The target was a DUF2508 domain-containing protein from Thermosediminibacter: MKKGFNGGSAELERILLEEIEKAKQEMQLAEKAFQWVQNDPEEVDAALSRMEAALARYNFLIRQAKAMRITIDKITMYSQLLQ

The starting antibody Fv, with each chain numbered sequentially and its residues marked H: or L: to set them apart from the target's, was: VH: QVQLQESGPGLVAPSQSLSITCTVSGFSLTDYNVNWVRQPPGKGLEWLGMIKDSGSTKYNSALKSRLSISKDNSKSQVFLKMNSLHTDDTARYYCARSYMVSMDYWGQGTTVTVSS VL: DIVLTQSPASLSASVGETVTITCRASGNIKKALAWYQQKQGKSPQLLVYYSSYLLDGVPSRFSGSGSGTQYSLKINSLQPDDFGSYYCQHTYGGGTFGGGTKLEIK

The predicted pose of the binder on its target:
Amino acid sequence: MKKGFNGGSAELERILLEEIEKAKQEMQLAEKAFQWVQNDPEEVDAALSRMEAALARYNFLIRQAKAMRITIDKITMYSQLLQ
Amino acid sequence: QVQLQESGPGLVAPSQSLSITCTVSGFSLTDYNVNWVRQPPGKGLEWLGMIKDSGSTKYNSALKSRLSISKDNSKSQVFLKMNSLHTDDTARYYCARSYMVSMDYWGQGTTVTVSS
Amino acid sequence: DIVLTQSPASLSASVGETVTITCRASGNIKKALAWYQQKQGKSPQLLVYYSSYLLDGVPSRFSGSGSGTQYSLKINSLQPDDFGSYYCQHTYGGGTFGGGTKLEIK
Repeated sequence: MKKGFNGGSAELERILLEEIEKAKQEMQLAEKAFQWVQNDPEEVDAALSRMEAALARYNFLIRQAKAMRITIDKITMYSQLLQ
Repeated sequence: QVQLQESGPGLVAPSQSLSITCTVSGFSLTDYNVNWVRQPPGKGLEWLGMIKDSGSTKYNSALKSRLSISKDNSKSQVFLKMNSLHTDDTARYYCARSYMVSMDYWGQGTTVTVSS
Repeated sequence: DIVLTQSPASLSASVGETVTITCRASGNIKKALAWYQQKQGKSPQLLVYYSSYLLDGVPSRFSGSGSGTQYSLKINSLQPDDFGSYYCQHTYGGGTFGGGTKLEIK
């Protein structure tokens, strides 16, 4: 995959910010799906599993951002720009 | 940025009805559920019910017969109504936004006293 | 309906100590449990959601754990600002709070 020679770290940051935004959207969708579930035990279990996976993915990406010294303020600003 | 604020009557006589308004800002009522919670003086928290982004509601089963929650999305307002008040309904009443089976933003609450 | 039994009801501890508060559910709540802190005269503040995830801005000395019917909140190295009341809560089954734990300075 070709990319700019000086853009390796900046491209990794951009990709990570995009993945964080996708994970936030999935968290919101998973919570909405969970709130719409009927009392069917299989549907409840599936919705909770989706929500747990979404939370785990988001928190993993936030840990990666912190390791790259990306601040929470920067993540928030990026999310606001996409809205 | 996200804020919720309750406004209620303060003092209400027994057997009458309570009406409280929650005004929200920083988010849309079409995107988030809102909960009502109360706390009698010196006691713990009691969940009353919630209204979903869709407009459907859930209530505390012990209080369901006396509760009604509604909203006006365009005014960013959520309404709590409770009928047939008793002195035991004296409490601080809160509205709070749902987040991941929890409540991340709370209003400051409004105190309602039920007394003759 | 699911009942949450929170223990202890009150707890005295010194600054610098580590404390654990527990919340037991009468049925499996599958990690759908939150912890709140409430200081006197103030609104509750969310600390932990979905059993173990800290809300952004909550100090890392707070940690939540548990699954099934047993959940706990651990506070390492207590600070003066940590004293107050703590509540667990599960919103399925009609929204249930534990009875609360008052954490006081010894």

Every structure and outcome here reflects a computed view of the interface, not a laboratory measurement.

The first trial made the mutant H:M100P, and predicted binding was greatly diminished. In CDR-H3, H:Met100 had lain against the target's Met27, Glu31, Met51 and Leu55, with its backbone hydrogen-bonded to Glu31. The variant could not be placed reliably. Proline lacks both methionine's reach and a backbone NH, and it constrains the loop, any of which could have mattered.

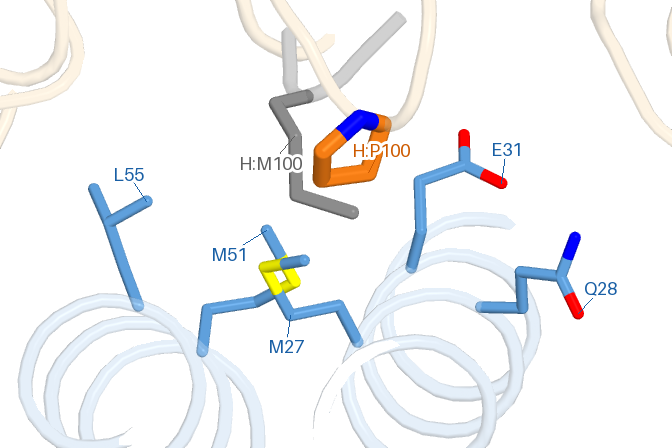
H:M100P beside Met27, Glu31, Met51 and Leu55, with the old side chain gray, the new one orange and target residues blue. The close-ups each come from a single predicted structure, whose polar contacts are dashed; the description keeps to bonds found in a majority of the models.

L:Y50Q was flagged next, as a possible loss of affinity. The CDR-L2 tyrosine had rested on Glu52 and Leu55, and with glutamine no convincing pose emerged. A flexible polar amide was probably a poor substitute for a ring on this helical surface.

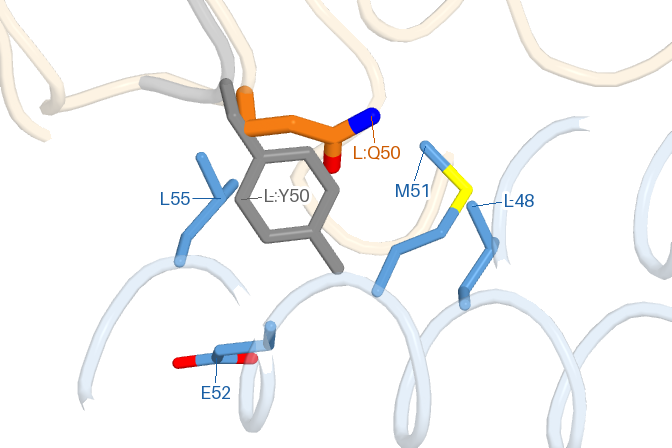
L:Y50Q with target Leu48, Met51, Glu52 and Leu55.

Together, H:K52Y, L:Y50F and L:S52K were a predicted gain for binding, and this design became the current lead. In CDR-H2, H:Tyr52 leaned on Gln35, where the lysine had hydrogen-bonded to the backbone. L:Phe50 added Leu48 and Met51 to the tyrosine's contacts, suggesting that a ring without the hydroxyl suited this greasy patch. Position L:52 made no lasting contact before or after. Elsewhere, L:Ala32 met Leu48 and L:Tyr92 gained a hydrogen bond to Asp45. No single change could be given the credit.

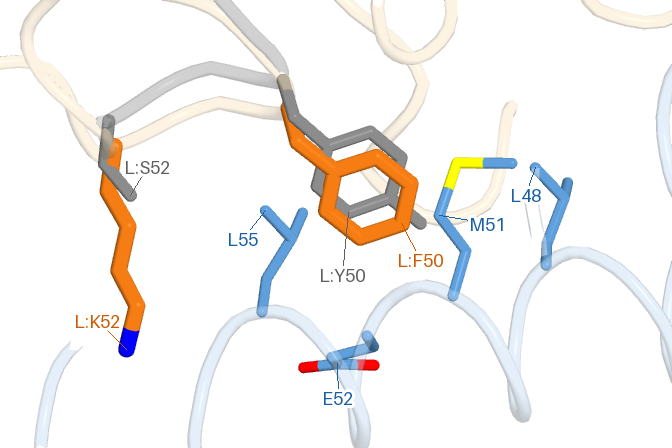
L:Y50F and L:S52K with target Leu48, Met51, Glu52 and Leu55.

For the L:Y53F variant, computed binding was on a par with the current lead, so the change was not kept. This CDR-L2 ring stayed on Leu55 and Asn59 and also reached Ala56. Its hydroxyl seemed dispensable.

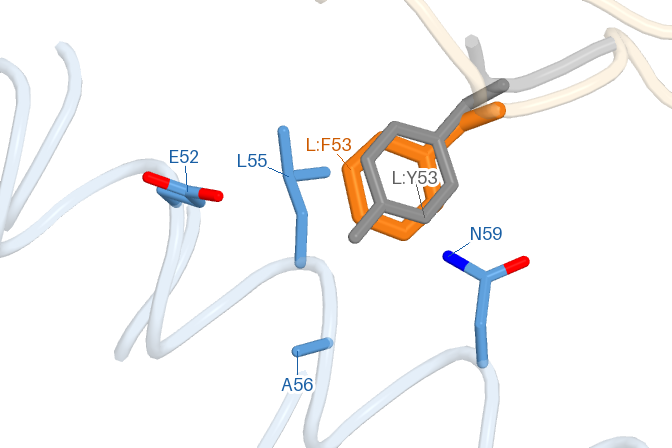
L:Y53F with target Glu52, Leu55, Ala56 and Asn59.

The combination of H:D31N, H:Y99R and L:G93E appeared to have little effect on modelled binding and was set aside. H:Tyr99 had only grazed Met27 and Glu31, whereas arginine lay against Gln28 and formed a salt bridge with Glu31. Neither H:Asn31 nor L:Glu93 engaged the target steadily. H:Met100 lost its packing on Glu31, which, along with the cost of desolvating charges, may have offset the new polar contacts.

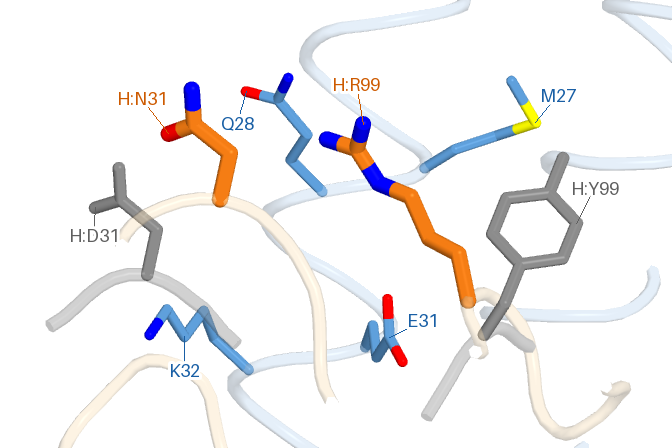
H:Y99R and H:D31N with target Met27, Gln28, Glu31 and Lys32.

With the binder carrying H:S98K, L:Y49S and L:F50I, affinity was expected to fall sharply, and there was no dependable pose to inspect. In the current lead, H:Ser98 brushed Glu31, while framework L:Tyr49 and its neighbour L:Phe50 both covered Leu55. Removing two adjacent rings from the hydrophobic patch was a plausible cause, though the long lysine could also have disturbed CDR-H3.

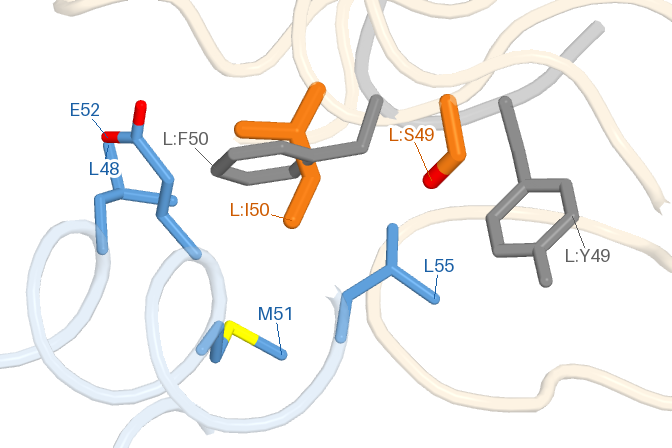
L:F50I and L:Y49S with target Leu48, Met51, Glu52 and Leu55.

In the mutant with H:D53E, L:I29Y and L:F50V, predicted binding was also much diminished. H:Asp53 had formed a salt bridge with Lys32, L:Ile29 had just reached Leu48, and L:Phe50 had stretched from Leu48 to Leu55. Valine probably could not cover that span, but without a trustworthy pose the blame could not be divided.

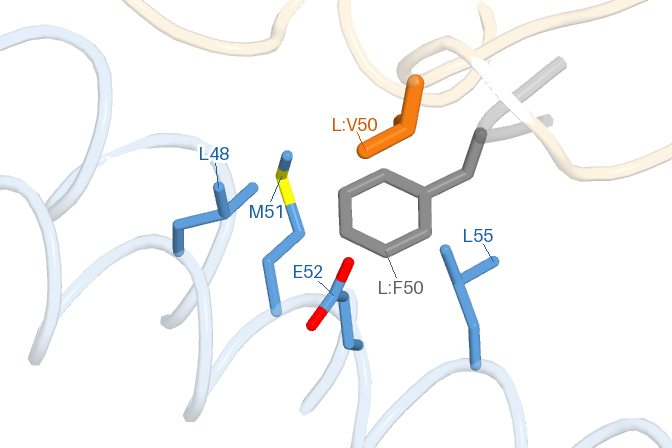
L:F50V with target Leu48, Met51, Glu52 and Leu55.

H:M100K was flagged for a large predicted loss of affinity. This variant did not settle into a credible pose either. Lysine is about as long as methionine, so the likely trouble was bringing a charge among Met27, Met51 and Leu55, even with Glu31 nearby.

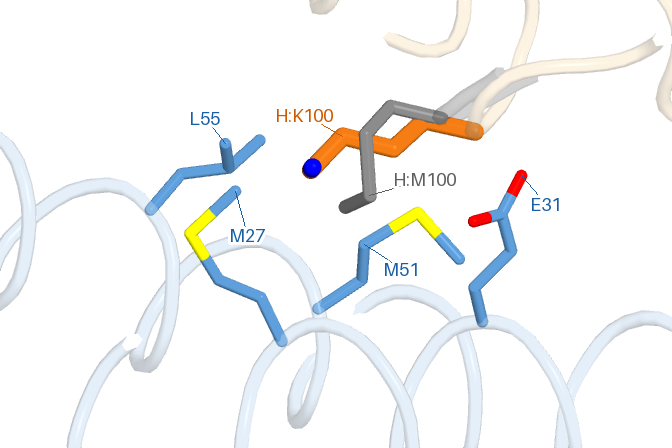
H:M100K laid onto the earlier design's pose, with target Met27, Glu31, Met51 and Leu55.

As a set, H:D31S, H:V101L and L:K30G were computed to be binding-neutral and were not carried forward. In CDR-H3, H:Leu101 kept valine's contacts with Phe34 and Met51 and added a backbone hydrogen bond to Glu31. In CDR-L1, glycine gave up the salt bridge from L:Lys30 to Asp45 and most of the contact with Leu48. Position H:31 lost only a glancing touch on Lys32. Gains and losses may have cancelled.

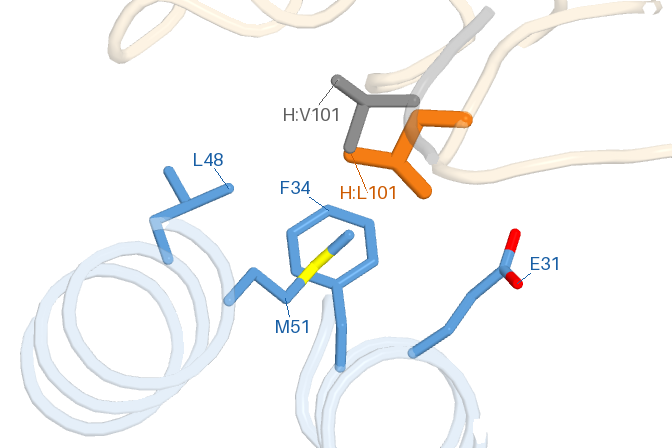
H:V101L with target Glu31, Phe34, Leu48 and Met51.

When L:Y53V was examined, the result was a large loss of predicted binding relative to the current lead. Valine held on to Leu55 but no longer reached Asn59. Since phenylalanine had been tolerated, the position seemed to need the length and flat face of a ring.

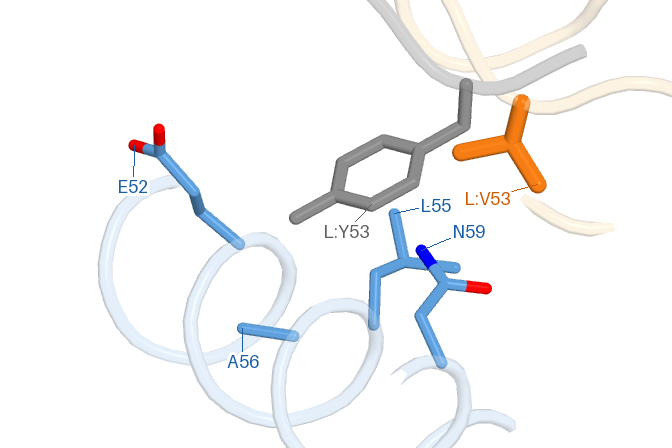
L:Y53V with target Glu52, Leu55, Ala56 and Asn59.

On its own, H:V101L appeared to improve modelled binding, and it joined the current lead. Leucine again sat on Phe34 and Met51 with its backbone bonded to Glu31, presumably filling the space better than valine. The gain came despite lost contacts elsewhere, including the bond from L:Tyr92 to Asp45. It implied that the companion changes in the earlier triple mutant, most likely L:K30G, had masked the benefit.

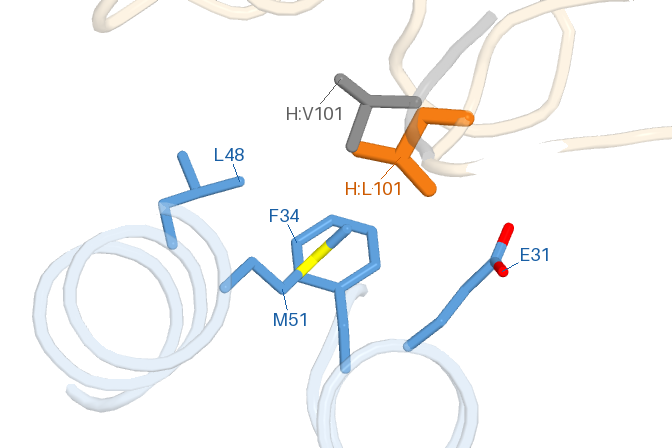
H:V101L among target Glu31, Phe34, Leu48 and Met51.

With H:Y99F in the binder, affinity was expected to hold steady, and the tyrosine stayed. Phenylalanine settled more firmly against Met27, but this contact apparently added little.

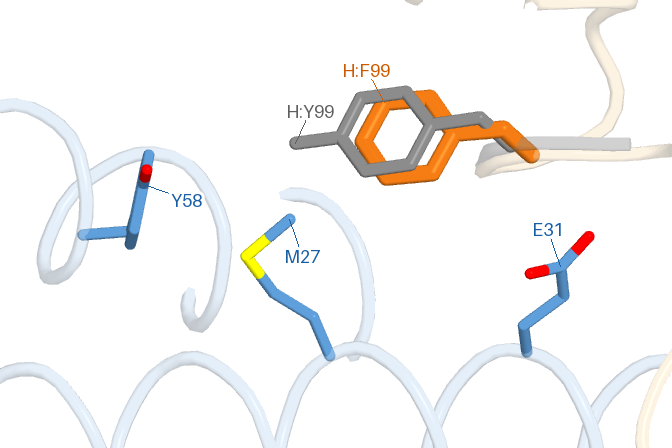
H:Y99F with target Met27, Glu31 and Tyr58.

The next mutant combined H:D31W, L:Y53F and L:Y92I; predicted binding was enhanced, and it became the current lead. In CDR-H1, where aspartate had made no stable contact, H:Trp31 lay against Lys32 and formed a backbone hydrogen bond to it. L:Phe53 added Glu52 to its contacts, while L:Ile92 in CDR-L3 kept Phe34 but let go of Val44 and Leu48. Elsewhere, L:Lys52 now paired with Glu52 and L:Asp56 bonded to Tyr58, though L:Phe50 lost Met51. An indole against a lysine's long side chain was an attractive explanation, given that L:Y53F had earlier been neutral, but the tryptophan was never tested alone.

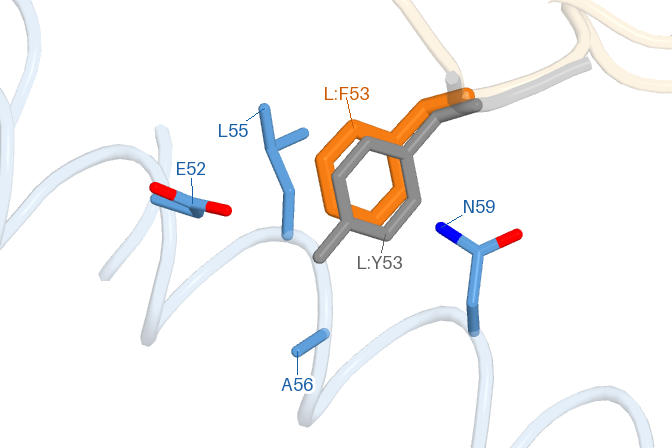
L:Y53F beside target Glu52, Leu55, Ala56 and Asn59.

For H:M100S, the prediction flagged a steep loss of affinity. Serine kept the backbone bond to Glu31 and a contact with Leu55, but no longer packed against Met27, Glu31 or Met51. The bonds from H:Asn33 and H:Asp53 to Gln35 also went, and new CDR-H1 contacts with Gln28 did not compensate. Taken with proline and lysine, this argued that the long nonpolar side chain itself mattered.

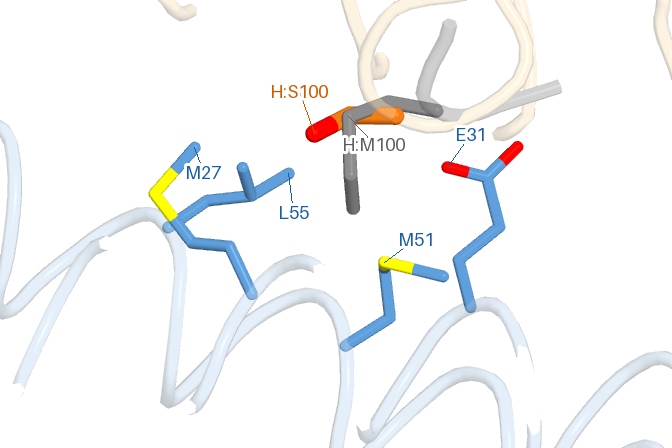
H:M100S with target Met27, Glu31, Met51 and Leu55.

H:Y99N, L:F53K and L:D56I together were a heavy loss for computed binding. The binder adopted a different pose, with H:Asn99 against Leu55. L:Lys53 traded the ring's broad packing for a salt bridge with Glu52, and L:Ile56 lost the bond to Tyr58. The result fitted a need for a ring at L:53, although the other changes may have contributed.

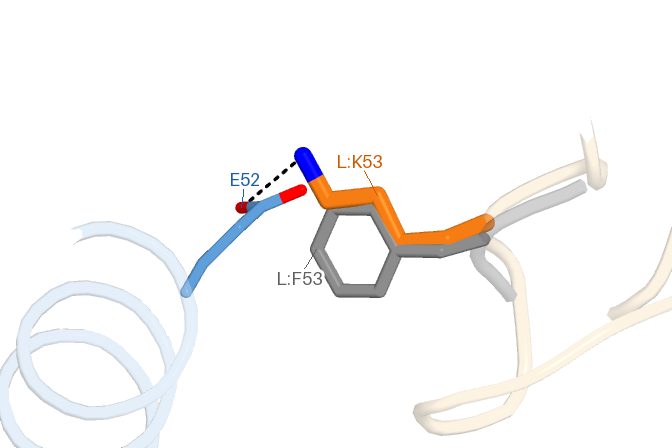
L:F53K with target Glu52, the old binder laid onto the new pose.

For the variant with H:D53T, L:Y49H and L:D56S, predicted binding fell far below the current lead's. H:Thr53 only skimmed Lys32, losing aspartate's salt bridge there and its hydrogen bond to Gln35. H:Trp31 and H:Asn33 also lost their holds on Lys32 and Gln35, respectively. L:His49 still met Leu55, but L:Ser56 no longer bonded to Tyr58. The unravelling of the polar network around Lys32 and Gln35 seemed the likeliest cause.

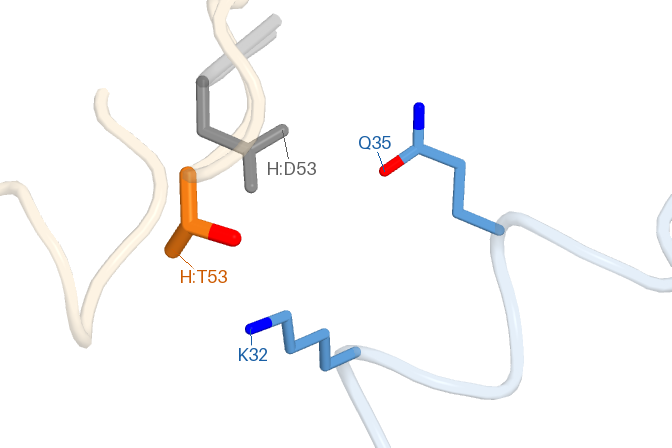
H:D53T with target Lys32 and Gln35.

H:Y32H, H:Y99F and L:Y49N appeared to leave modelled binding about where it was, and none was kept. H:His32 just brushed Gln28, as tyrosine had. L:Asn49 largely withdrew from Leu55, while H:Phe99 lay against both Leu55 and Met27, and L:Phe50 regained Met51. The ring at L:49 was thus replaceable here, perhaps because other rings took up the slack.

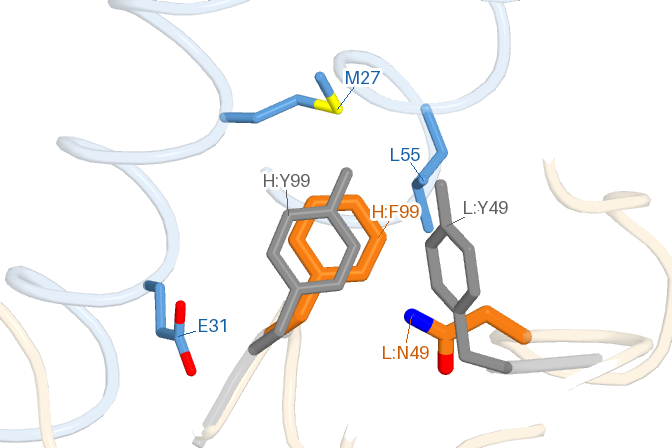
H:Y99F and L:Y49N with target Met27, Glu31 and Leu55.

Given H:Y52R, H:Y99L and L:I92L, the binder's affinity was expected to drop a long way. H:Arg52 found no steady partner, whereas tyrosine had rested on Gln35 and hydrogen-bonded to Gln38. The pose shifted, with H:Leu99 against Met27 and Tyr58 and L:Leu92 still on Phe34. Again H:Trp31 left Lys32 and H:Asn33 lost its bond to Gln35, suggesting that extra packing elsewhere could not replace this grip.

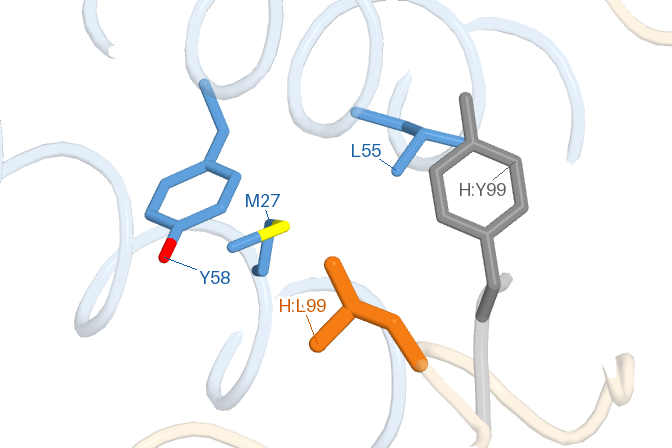
H:Y99L with target Met27, Leu55 and Tyr58, the old binder laid onto the new pose.

The best design overall carried H:D31W, H:K52Y, H:V101L, L:Y50F, L:S52K, L:Y53F and L:Y92I. It was predicted to bind far better than the starting Fv, with moderate confidence in its modelled interface. Its sequence was: VH: QVQLQESGPGLVAPSQSLSITCTVSGFSLTWYNVNWVRQPPGKGLEWLGMIYDSGSTKYNSALKSRLSISKDNSKSQVFLKMNSLHTDDTARYYCARSYMLSMDYWGQGTTVTVSS VL: DIVLTQSPASLSASVGETVTITCRASGNIKKALAWYQQKQGKSPQLLVYFSKFLLDGVPSRFSGSGSGTQYSLKINSLQPDDFGSYYCQHTIGGGTFGGGTKLEIK

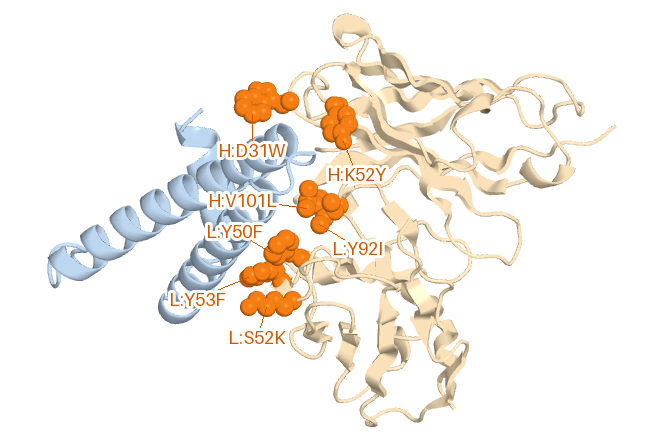
The whole final complex, with the target pale blue, the binder pale orange and side chains that differ from the start as orange spheres.

What the predictions favored above all was nonpolar cover for the helical surface formed by Met27, Phe34, Leu48, Met51 and Leu55. That meant methionine at H:100, leucine rather than valine at H:101, both with backbones bonded to Glu31, and aromatic rings at L:50 and L:53. Around this core, the favored designs held Lys32, Gln35 and Gln38 through H:Trp31, H:Asn33, H:Tyr52 and H:Asp53. They also met Asp45 with L:Lys30, Glu52 with L:Lys31 and L:Lys52, and Tyr58 with L:Asp56, though none of these outer residues was tested singly.

The predictions weighed against proline, a charge or a small polar residue at H:100, against giving up either CDR-L2 ring, and against combinations that loosened the hold on Lys32 and Gln35. They allowed some latitude at H:99 and L:49, but no variant that added contacts at H:99 improved predicted binding.